Interviewer: The target is a fimbrial protein from Pantoea: MNLLEFVSKAGVFCILLSSASAMAFESQITVNAEIDPDYGMLTAQGTPLPQSIDMTYIPSVGLKTWEQDVTFYTNINNTNMVLSLKDDAVITDPSSLNSINLNVSVNGQTITKSGTTFNWAKVFPKGIGRGATLPMTISQDTSKSPVSNIKSAGKYSGTVTLVITKGTSPSTPT

The starting nanobody, numbered sequentially like the target, is: DVQLQASGGGSVQAGGSLRLSCVASQNISDFVAMGWYRQVPGSQRERVALINPSSTSYAGSVEGRFTISRDNAKNSIYLQMNNLKPEDSAVYYCRAYFYDSYWGQGTQVTVSS

Co-folded model of the target and the binder:
């Protein structure tokens, strides 16, 4: 009850018995990228993506979504870009074995192990080189890990590895 | 350059509703996406909602209360904000994603308790 005594001052004030109160929640997500040599990915500011992020827990809301605008680069013409995850995006507290599933999204499209195709003309409207700016997010997957299921304090960690590969060519004008 | 004109801000009591509008100077179907952001003094802008031709997405704090929509004929996006809370008070900005990204001017939303 030492941790709870700190917080339960308000609980003791309102109710004589101690109730469960604020719990320490920490997260550390390692962000990796495995990028085909013909592609590049930078933040919209022109810097590498951060290697480590955290997602703050907000009571009754869940994990605060991490956001980053990104710009993709290509050295190949008329070729769709495929984004995928190397592994499921999951963070785990090894002491409790609790896990929280994450959702990785680029331009509002969910990225999974099966891959998501991004259309050449939309992402690279000016051809080879710098592409359009796209919003990227990492969020709690509330369908697999509902907010109500985040019940314990802990130190959650995991790795998100984004994979960028060549897709098919869009149909040529026919 | 893309020009974005945001409007519809104002003052409202908690539990009330507001609808924001953002008109673009070009056909919004050319954009990769559009969105709404908000900023309170001393904080970074945070994304509230995003829309593209195939999907919408929301910050967790507004999901179920806010709805982003698009009207291609009017070159506009909207943010319908229902059940407003004092913590929703901010300057709201619209944004368009294309080759570069572009911001509109802010419109103030104030929710009194």
């Amino acid at each position: 009850m030492n941790l709870l005594e700190f917080v339960s001052k308000a609980g003791v004030f309102c109710i004589l018995l101690s109730s469960a109160s604020a719990m320490a929640f920490e997260s550390q997500i390692t962000v990796n990228a495995e990028i085909d040599p013909d592609y590049g990915m930078l933040t919209a500011q022109g810097t590498p993506l951060p290697q480590s992020i955290d997602m703050t827990y907000i009571p009754s809301v869940g994990l605060k979504t991490w956001e980053q605008d990104v710009t993709f680069y290509t050295n190949i013409n008329n070729t769709n870009m495929v984004l995928s995850l190397k592994d499921d995006a999951v963070i785990t507290d090894p002491s409790s074995l609790n896990s929280i599933n994450l959702n990785v999204s680029v331009n509002g499209q969910t990225i999974t192990k099966s891959g998501t195709t991004f259309n050449w003309a939309k992402v690279f409207p000016k051809g080879i080189g710098r592409g359009a700016t796209l919003p990227m997010t990492i969020s709690q997957d509330t369908s697999k890990s509902p907010v109500s299921n985040i019940k314990s304090a802990g130190k959650y960690s995991g790795t998100v590895t984004l994979v960028i590969t060549k897709g098919t060519s869009p149909s040529t004008p026919t | 350059d893309v020009q974005l004109q945001a409007s519809g801000g104002g003052s409202v009591q908690a539990g009330g509703s507001l609808r924001l509008s953002c008109v673009a100077s070009q056909n919004i179907s050319d954009f990769v996406a559009m969105g709404w952001y908000r900023q309170v003094p001393g904080s970074q802008r945070e994304r509230v909602a995003l829309i593209n031709p195939s999907s919408t997405s929301y910050a967790g704090s507004v999901e179920g209360r806010f709805t982003i929509s698009r009207d291609n004929a009017k070159n506009s996006i909207y943010l319908q904000m229902n059940n407003l809370k004092p913590e929703d008070s901010a300057v709201y900005y619209c944004r368009a994603y294309f080759y570069d990204s572009y911001w509109g001017q802010g419109t103030q939303v104030t929710v009194s308790s």

Designer: The structures are models, and every effect on binding is predicted from them rather than measured.

Interviewer: What does A33L do in the binder's CDR1?

Designer: A33 has no contacts to go by, since the starting design cannot be placed reliably on the target. The mutant scores below it and is dropped. It has no reliable placement either, so the cause is unclear.

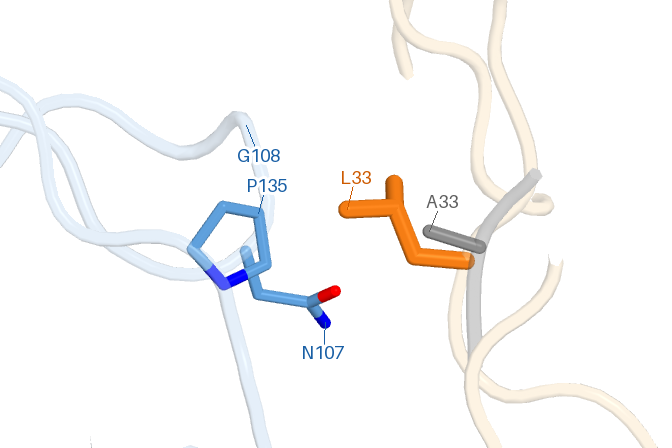
A33L near target N107, G108 and P135, with the old side chain gray, the new one orange and target residues blue. These views use one predicted model apiece and draw its polar contacts as dashes; some don't hold up in repeat predictions, and the text doesn't count them.

Interviewer: And S101A, in CDR3?

Designer: S101 likewise has no dependable contacts. The mutation is predicted to be helpful, making this the current lead. A101 rests against target T133, where a methyl group may fit more easily than a hydroxyl that needs a partner.

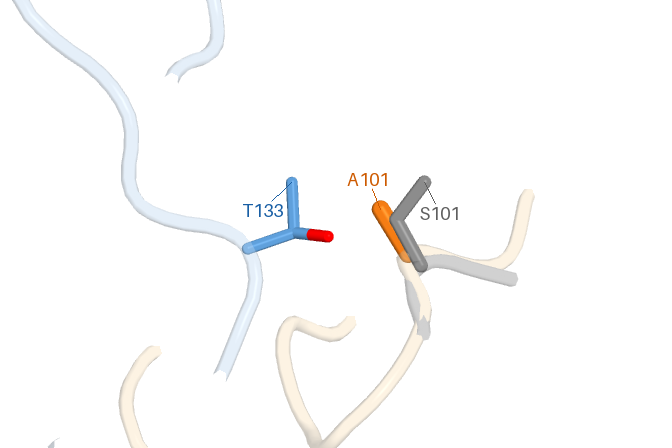
S101A beside target T133.

Interviewer: What about N52Y/S55W/Y97L/Y99K?

Designer: In CDR2, N52 hydrogen-bonds to the backbone of target N107, and S55 grazes target G108. In CDR3, Y97 hydrogen-bonds to target D69 and packs against it and T133 through P135. Y99 lies against target K126, R130 and G131 and pairs backbones with T133. The variant scores far below the current lead and has no convincing pose. Losing both aromatic rings is a plausible cause, though the mutations cannot be separated.

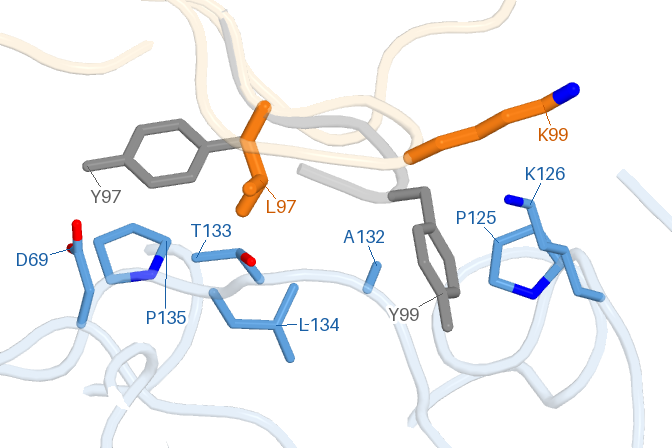
Y99K and Y97L laid onto the earlier pose, near target D69, K126, T133 and P135.

Interviewer: How does S54E fare in CDR2?

Designer: S54 makes no lasting contact. Glutamate is superior by the score and is kept. It only brushes target Q109, but binder F98 now meets target P125, and the backbone of binder Y99 bonds to target R130. The benefit may therefore be indirect.

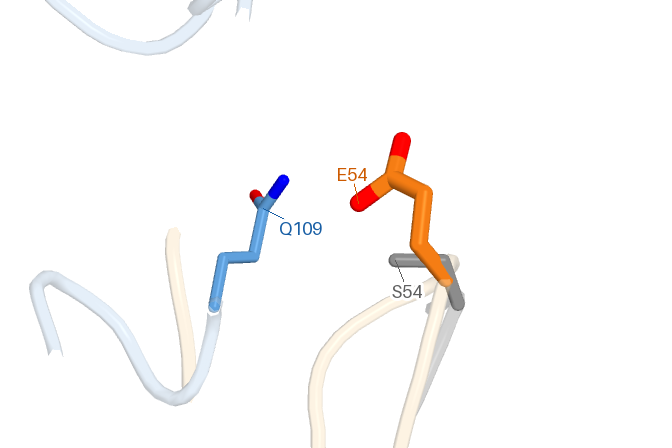
S54E beside target Q109.

Interviewer: What happens with S29G/S55P/F98I/Y99I?

Designer: The backbone of S29, in CDR1, bonds to target K122, and S55 skims target G108. F98 touches target P125, Y99 touches target K126 and R130, and both pair backbones with T133. The set is predicted to be very harmful, and no trustworthy pose remains. Isoleucines may replace flat rings poorly, or glycine and proline may disturb the loops.

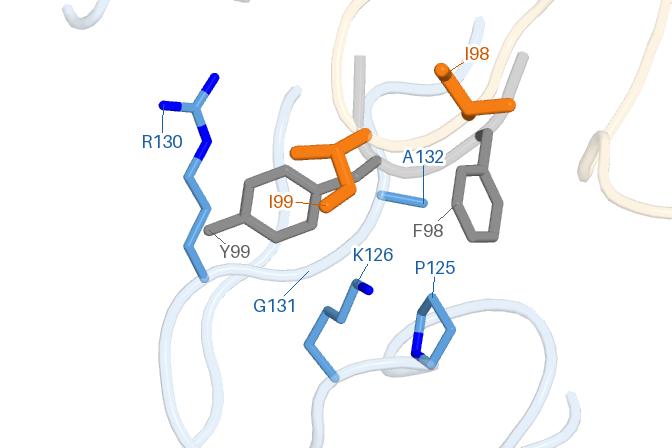
Y99I and F98I near target P125, K126 and R130.

Interviewer: And S55N/Y97F/F98L/Y99K?

Designer: S55 sits by target G108, Y97 bonds to target D69, and F98 and Y99 cover target P125, K126 and R130. This variant is far inferior by the score and cannot be placed with confidence. Phenylalanine lacks the hydroxyl for D69, and lysine brings positive charge toward K126 and R130. Either could contribute, but neither is isolated.

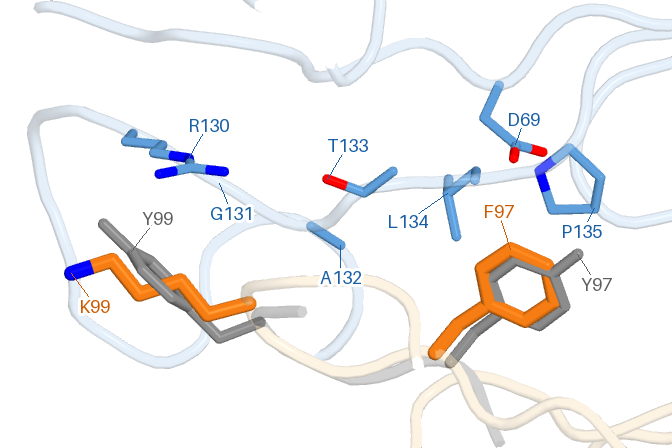
Y99K and Y97F near target D69, R130, T133 and P135.

Interviewer: What does F31W do in CDR1?

Designer: F31 only grazes target K122. Tryptophan scores far below the current lead. The pose becomes uncertain, so contacts offer no explanation.

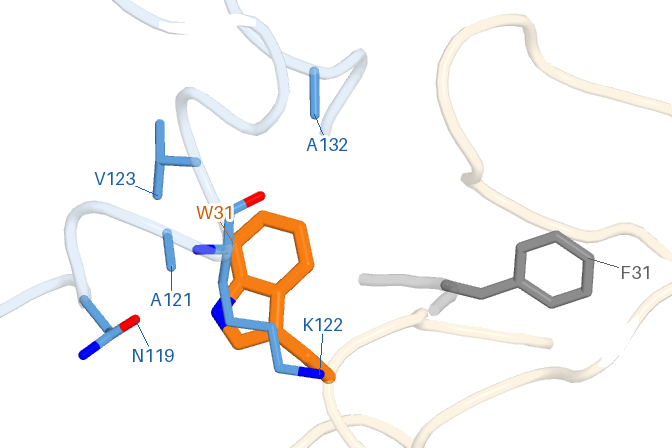
F31W laid onto the earlier pose, near target N119, K122 and V123.

Interviewer: How about Y99A?

Designer: Y99 leans on target K126 and R130, with its backbone bonding to R130 and T133. Alanine is predicted to be very harmful. It keeps only the K126 contact, and binder F98 loses target P125. This single mutation suggests that the tyrosine both supplies packing and holds the surrounding loop in place.

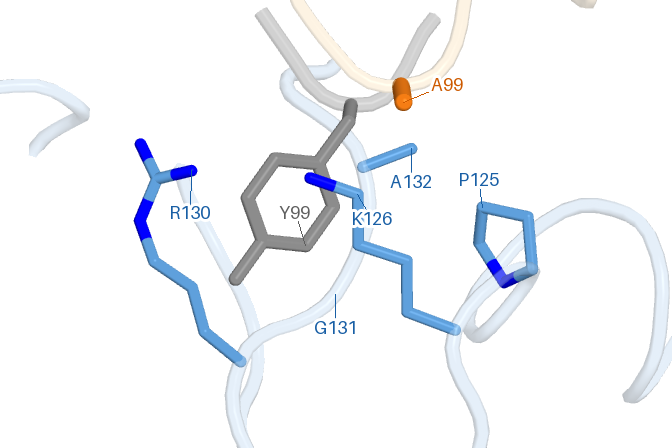
Y99A near target P125, K126 and R130.

Interviewer: What comes of S55I/F98W?

Designer: S55 brushes target G108, while F98 meets target P125 and pairs backbones with T133. The pair scores above the current lead and replaces it. I55 now packs against G108, and W98 retains the phenylalanine's contacts. Extra nonpolar surface may help, but neither mutation can take the credit alone.

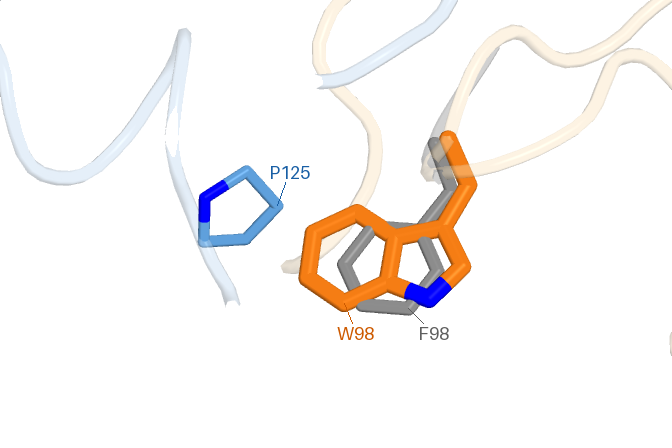
F98W beside target P125.

Interviewer: And V32I, in CDR1?

Designer: V32 rests on target L134. The mutation is predicted to be harmless but brings no gain, so valine stays. Isoleucine also reaches target N107 and K122, a reminder that touching more residues need not improve a design.

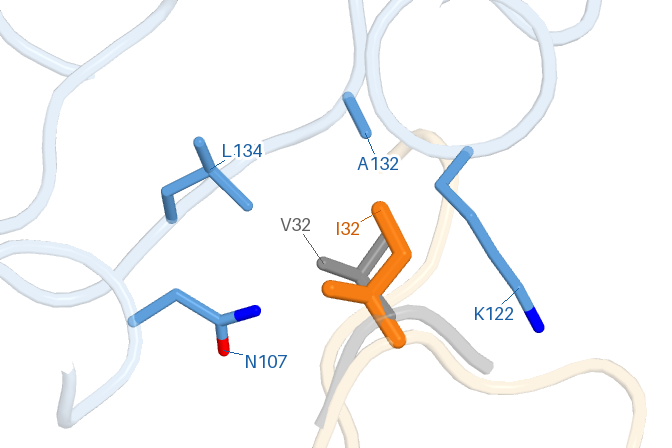
V32I near target N107, K122 and L134.

Interviewer: What about A33S?

Designer: A33 now lightly touches target N107. Serine is superior by the score and joins the current lead. It hydrogen-bonds to N107, so a small polar group seems to suit that amide.

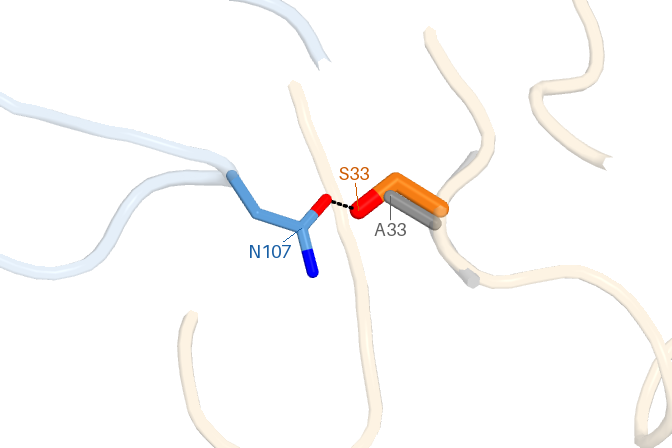
A33S beside target N107.

Interviewer: How does F31W fare on this background?

Designer: Here F31 has no persistent target contact. The mutant scores below the current lead. W31 finds no steady partner either, leaving the drop unexplained.

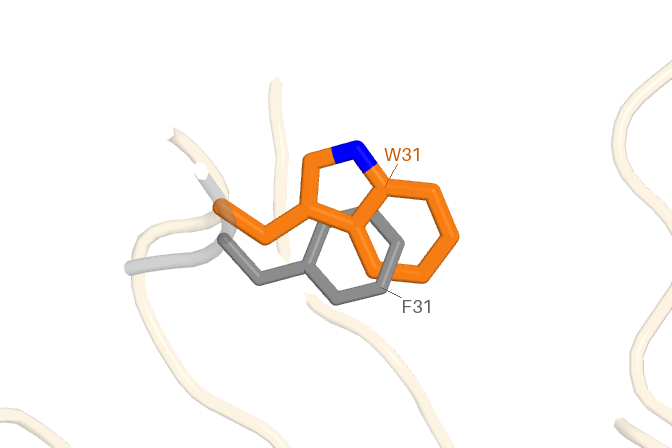
F31W, with no target residue close enough to draw.

Interviewer: And the pair F31W/I55T?

Designer: F31 is unengaged, and I55 sits against target G108. The pair is inferior by the score and is set aside. W31 packs against target N107, K122, V123 and L134, and its backbone bonds to N107. Binder framework residue R47 gains a salt bridge with target E67. However, binder V32 loses target L134, W98 loses its backbone pairing with target T133, and Y99 trades one hydrogen bond to target R130 for another. Those losses may outweigh the gains.

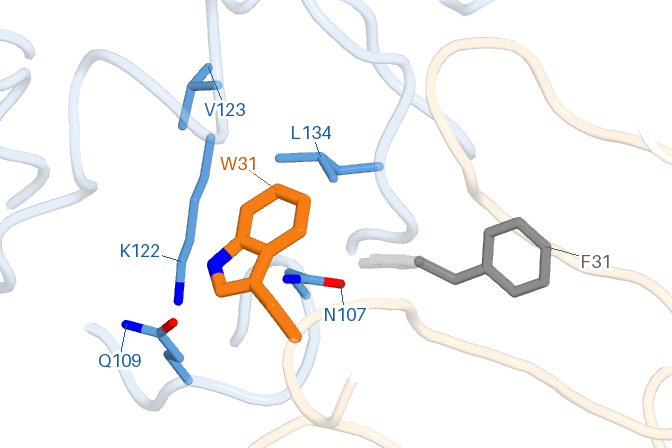
F31W with the old binder laid onto the new pose, near target N107, K122, V123 and L134.

Interviewer: What does Y97Q do?

Designer: Y97 hydrogen-bonds to target D69 and lies against it, T133, L134 and P135. Glutamine scores far below the current lead, and the binder has no reliable pose. An amide can hydrogen-bond too, but probably cannot match the ring's reach and broad packing surface.

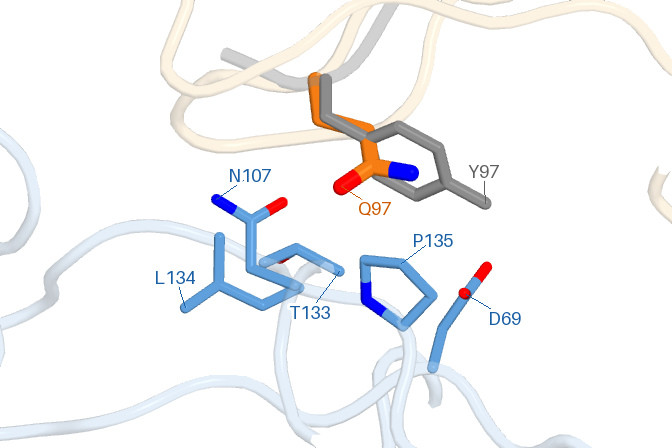
Y97Q near target D69, T133, L134 and P135.

Interviewer: And I55T by itself?

Designer: I55 contacts target G108. Threonine scores about level with the current lead, which stays unchanged. T55 keeps that contact, and binder L50 picks up target N107. Either branched side chain seems able to cover the glycine.

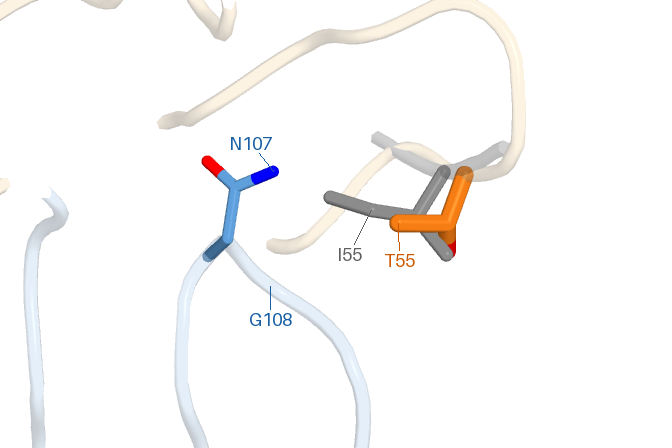
I55T near target N107 and G108.

Interviewer: What happens in the round with F31W/N52Q/E54G/I55T?

Designer: F31 has no steady partner, N52 bonds to the backbone of target N107, E54 by now forms a salt bridge with target K122, and I55 touches target G108. The combination scores above the current lead and is adopted.

The pose shifts. W31 nestles among target N107, F118, K122, V123 and L134, with a backbone bond to N107. Q52 packs against N107 and G108, T55 keeps G108, and G54 has no lasting contact. Binder S33 gains target P135, and R47 swaps its backbone bond to target E67 for packing and a salt bridge. Binder V32 again loses L134, and W98 its pairing with T133.

Only N52Q/E54G separates this from the inferior F31W/I55T, so one or both make the difference, perhaps by letting CDR2 accommodate a pose that seats the tryptophan.

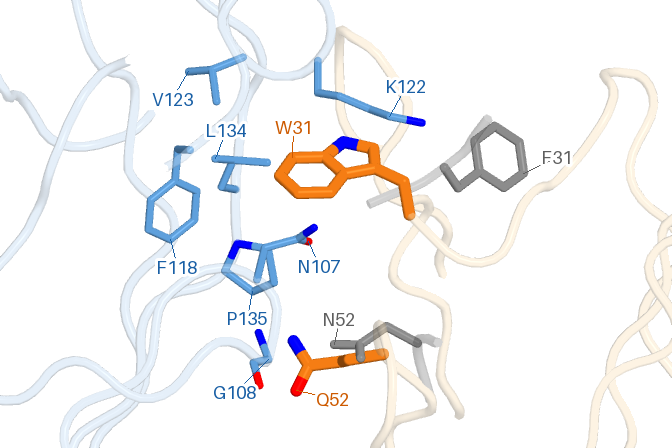
F31W and N52Q with the old binder laid onto the new pose, near target N107, G108, F118, V123 and L134.

Interviewer: Which design is best overall?

Designer: That one, which scores far above the start and has a confidently predicted interface. It carries F31W/A33S/N52Q/S54G/S55T/F98W/S101A: DVQLQASGGGSVQAGGSLRLSCVASQNISDWVSMGWYRQVPGSQRERVALIQPGTTSYAGSVEGRFTISRDNAKNSIYLQMNNLKPEDSAVYYCRAYWYDAYWGQGTQVTVSS

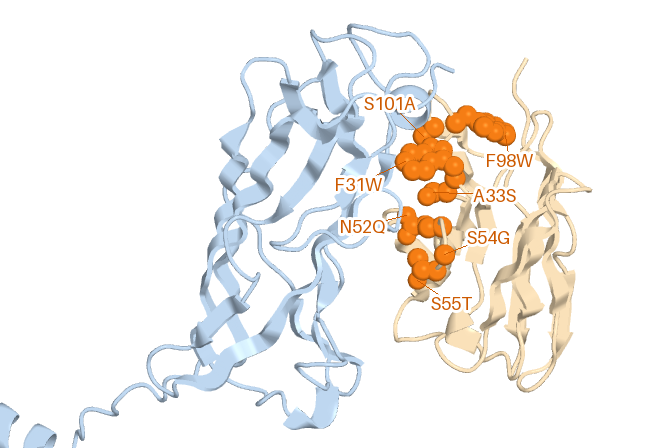
The whole final complex, with the target pale blue, the binder pale orange and side chains that differ from the start as orange spheres.

Interviewer: What does this target want from a binder?

Designer: The predictions favor tyrosines at binder positions 97 and 99. Y97 bonds to target D69 and covers T133 through P135, while Y99 lies along the target loop around K126 and R130 and pairs backbones with T133. Complementary charges surround them, with binder R47, R95 and D100 meeting target E67, D69 and R130 respectively, though no round tests those pairs.

Near target N107 and G108, they favor a small hydrogen-bonding serine at binder position 33 and accept isoleucine or threonine at 55. Alanine is preferred to serine at 101. Tryptophan at 31 can cover the hydrophobic patch of target F118, V123 and L134, but is favored only alongside the reworked CDR2 with Q52 and G54. The predictions argue against adding that tryptophan alone, and strongly against giving up the aromatic side chain at 97 or 99.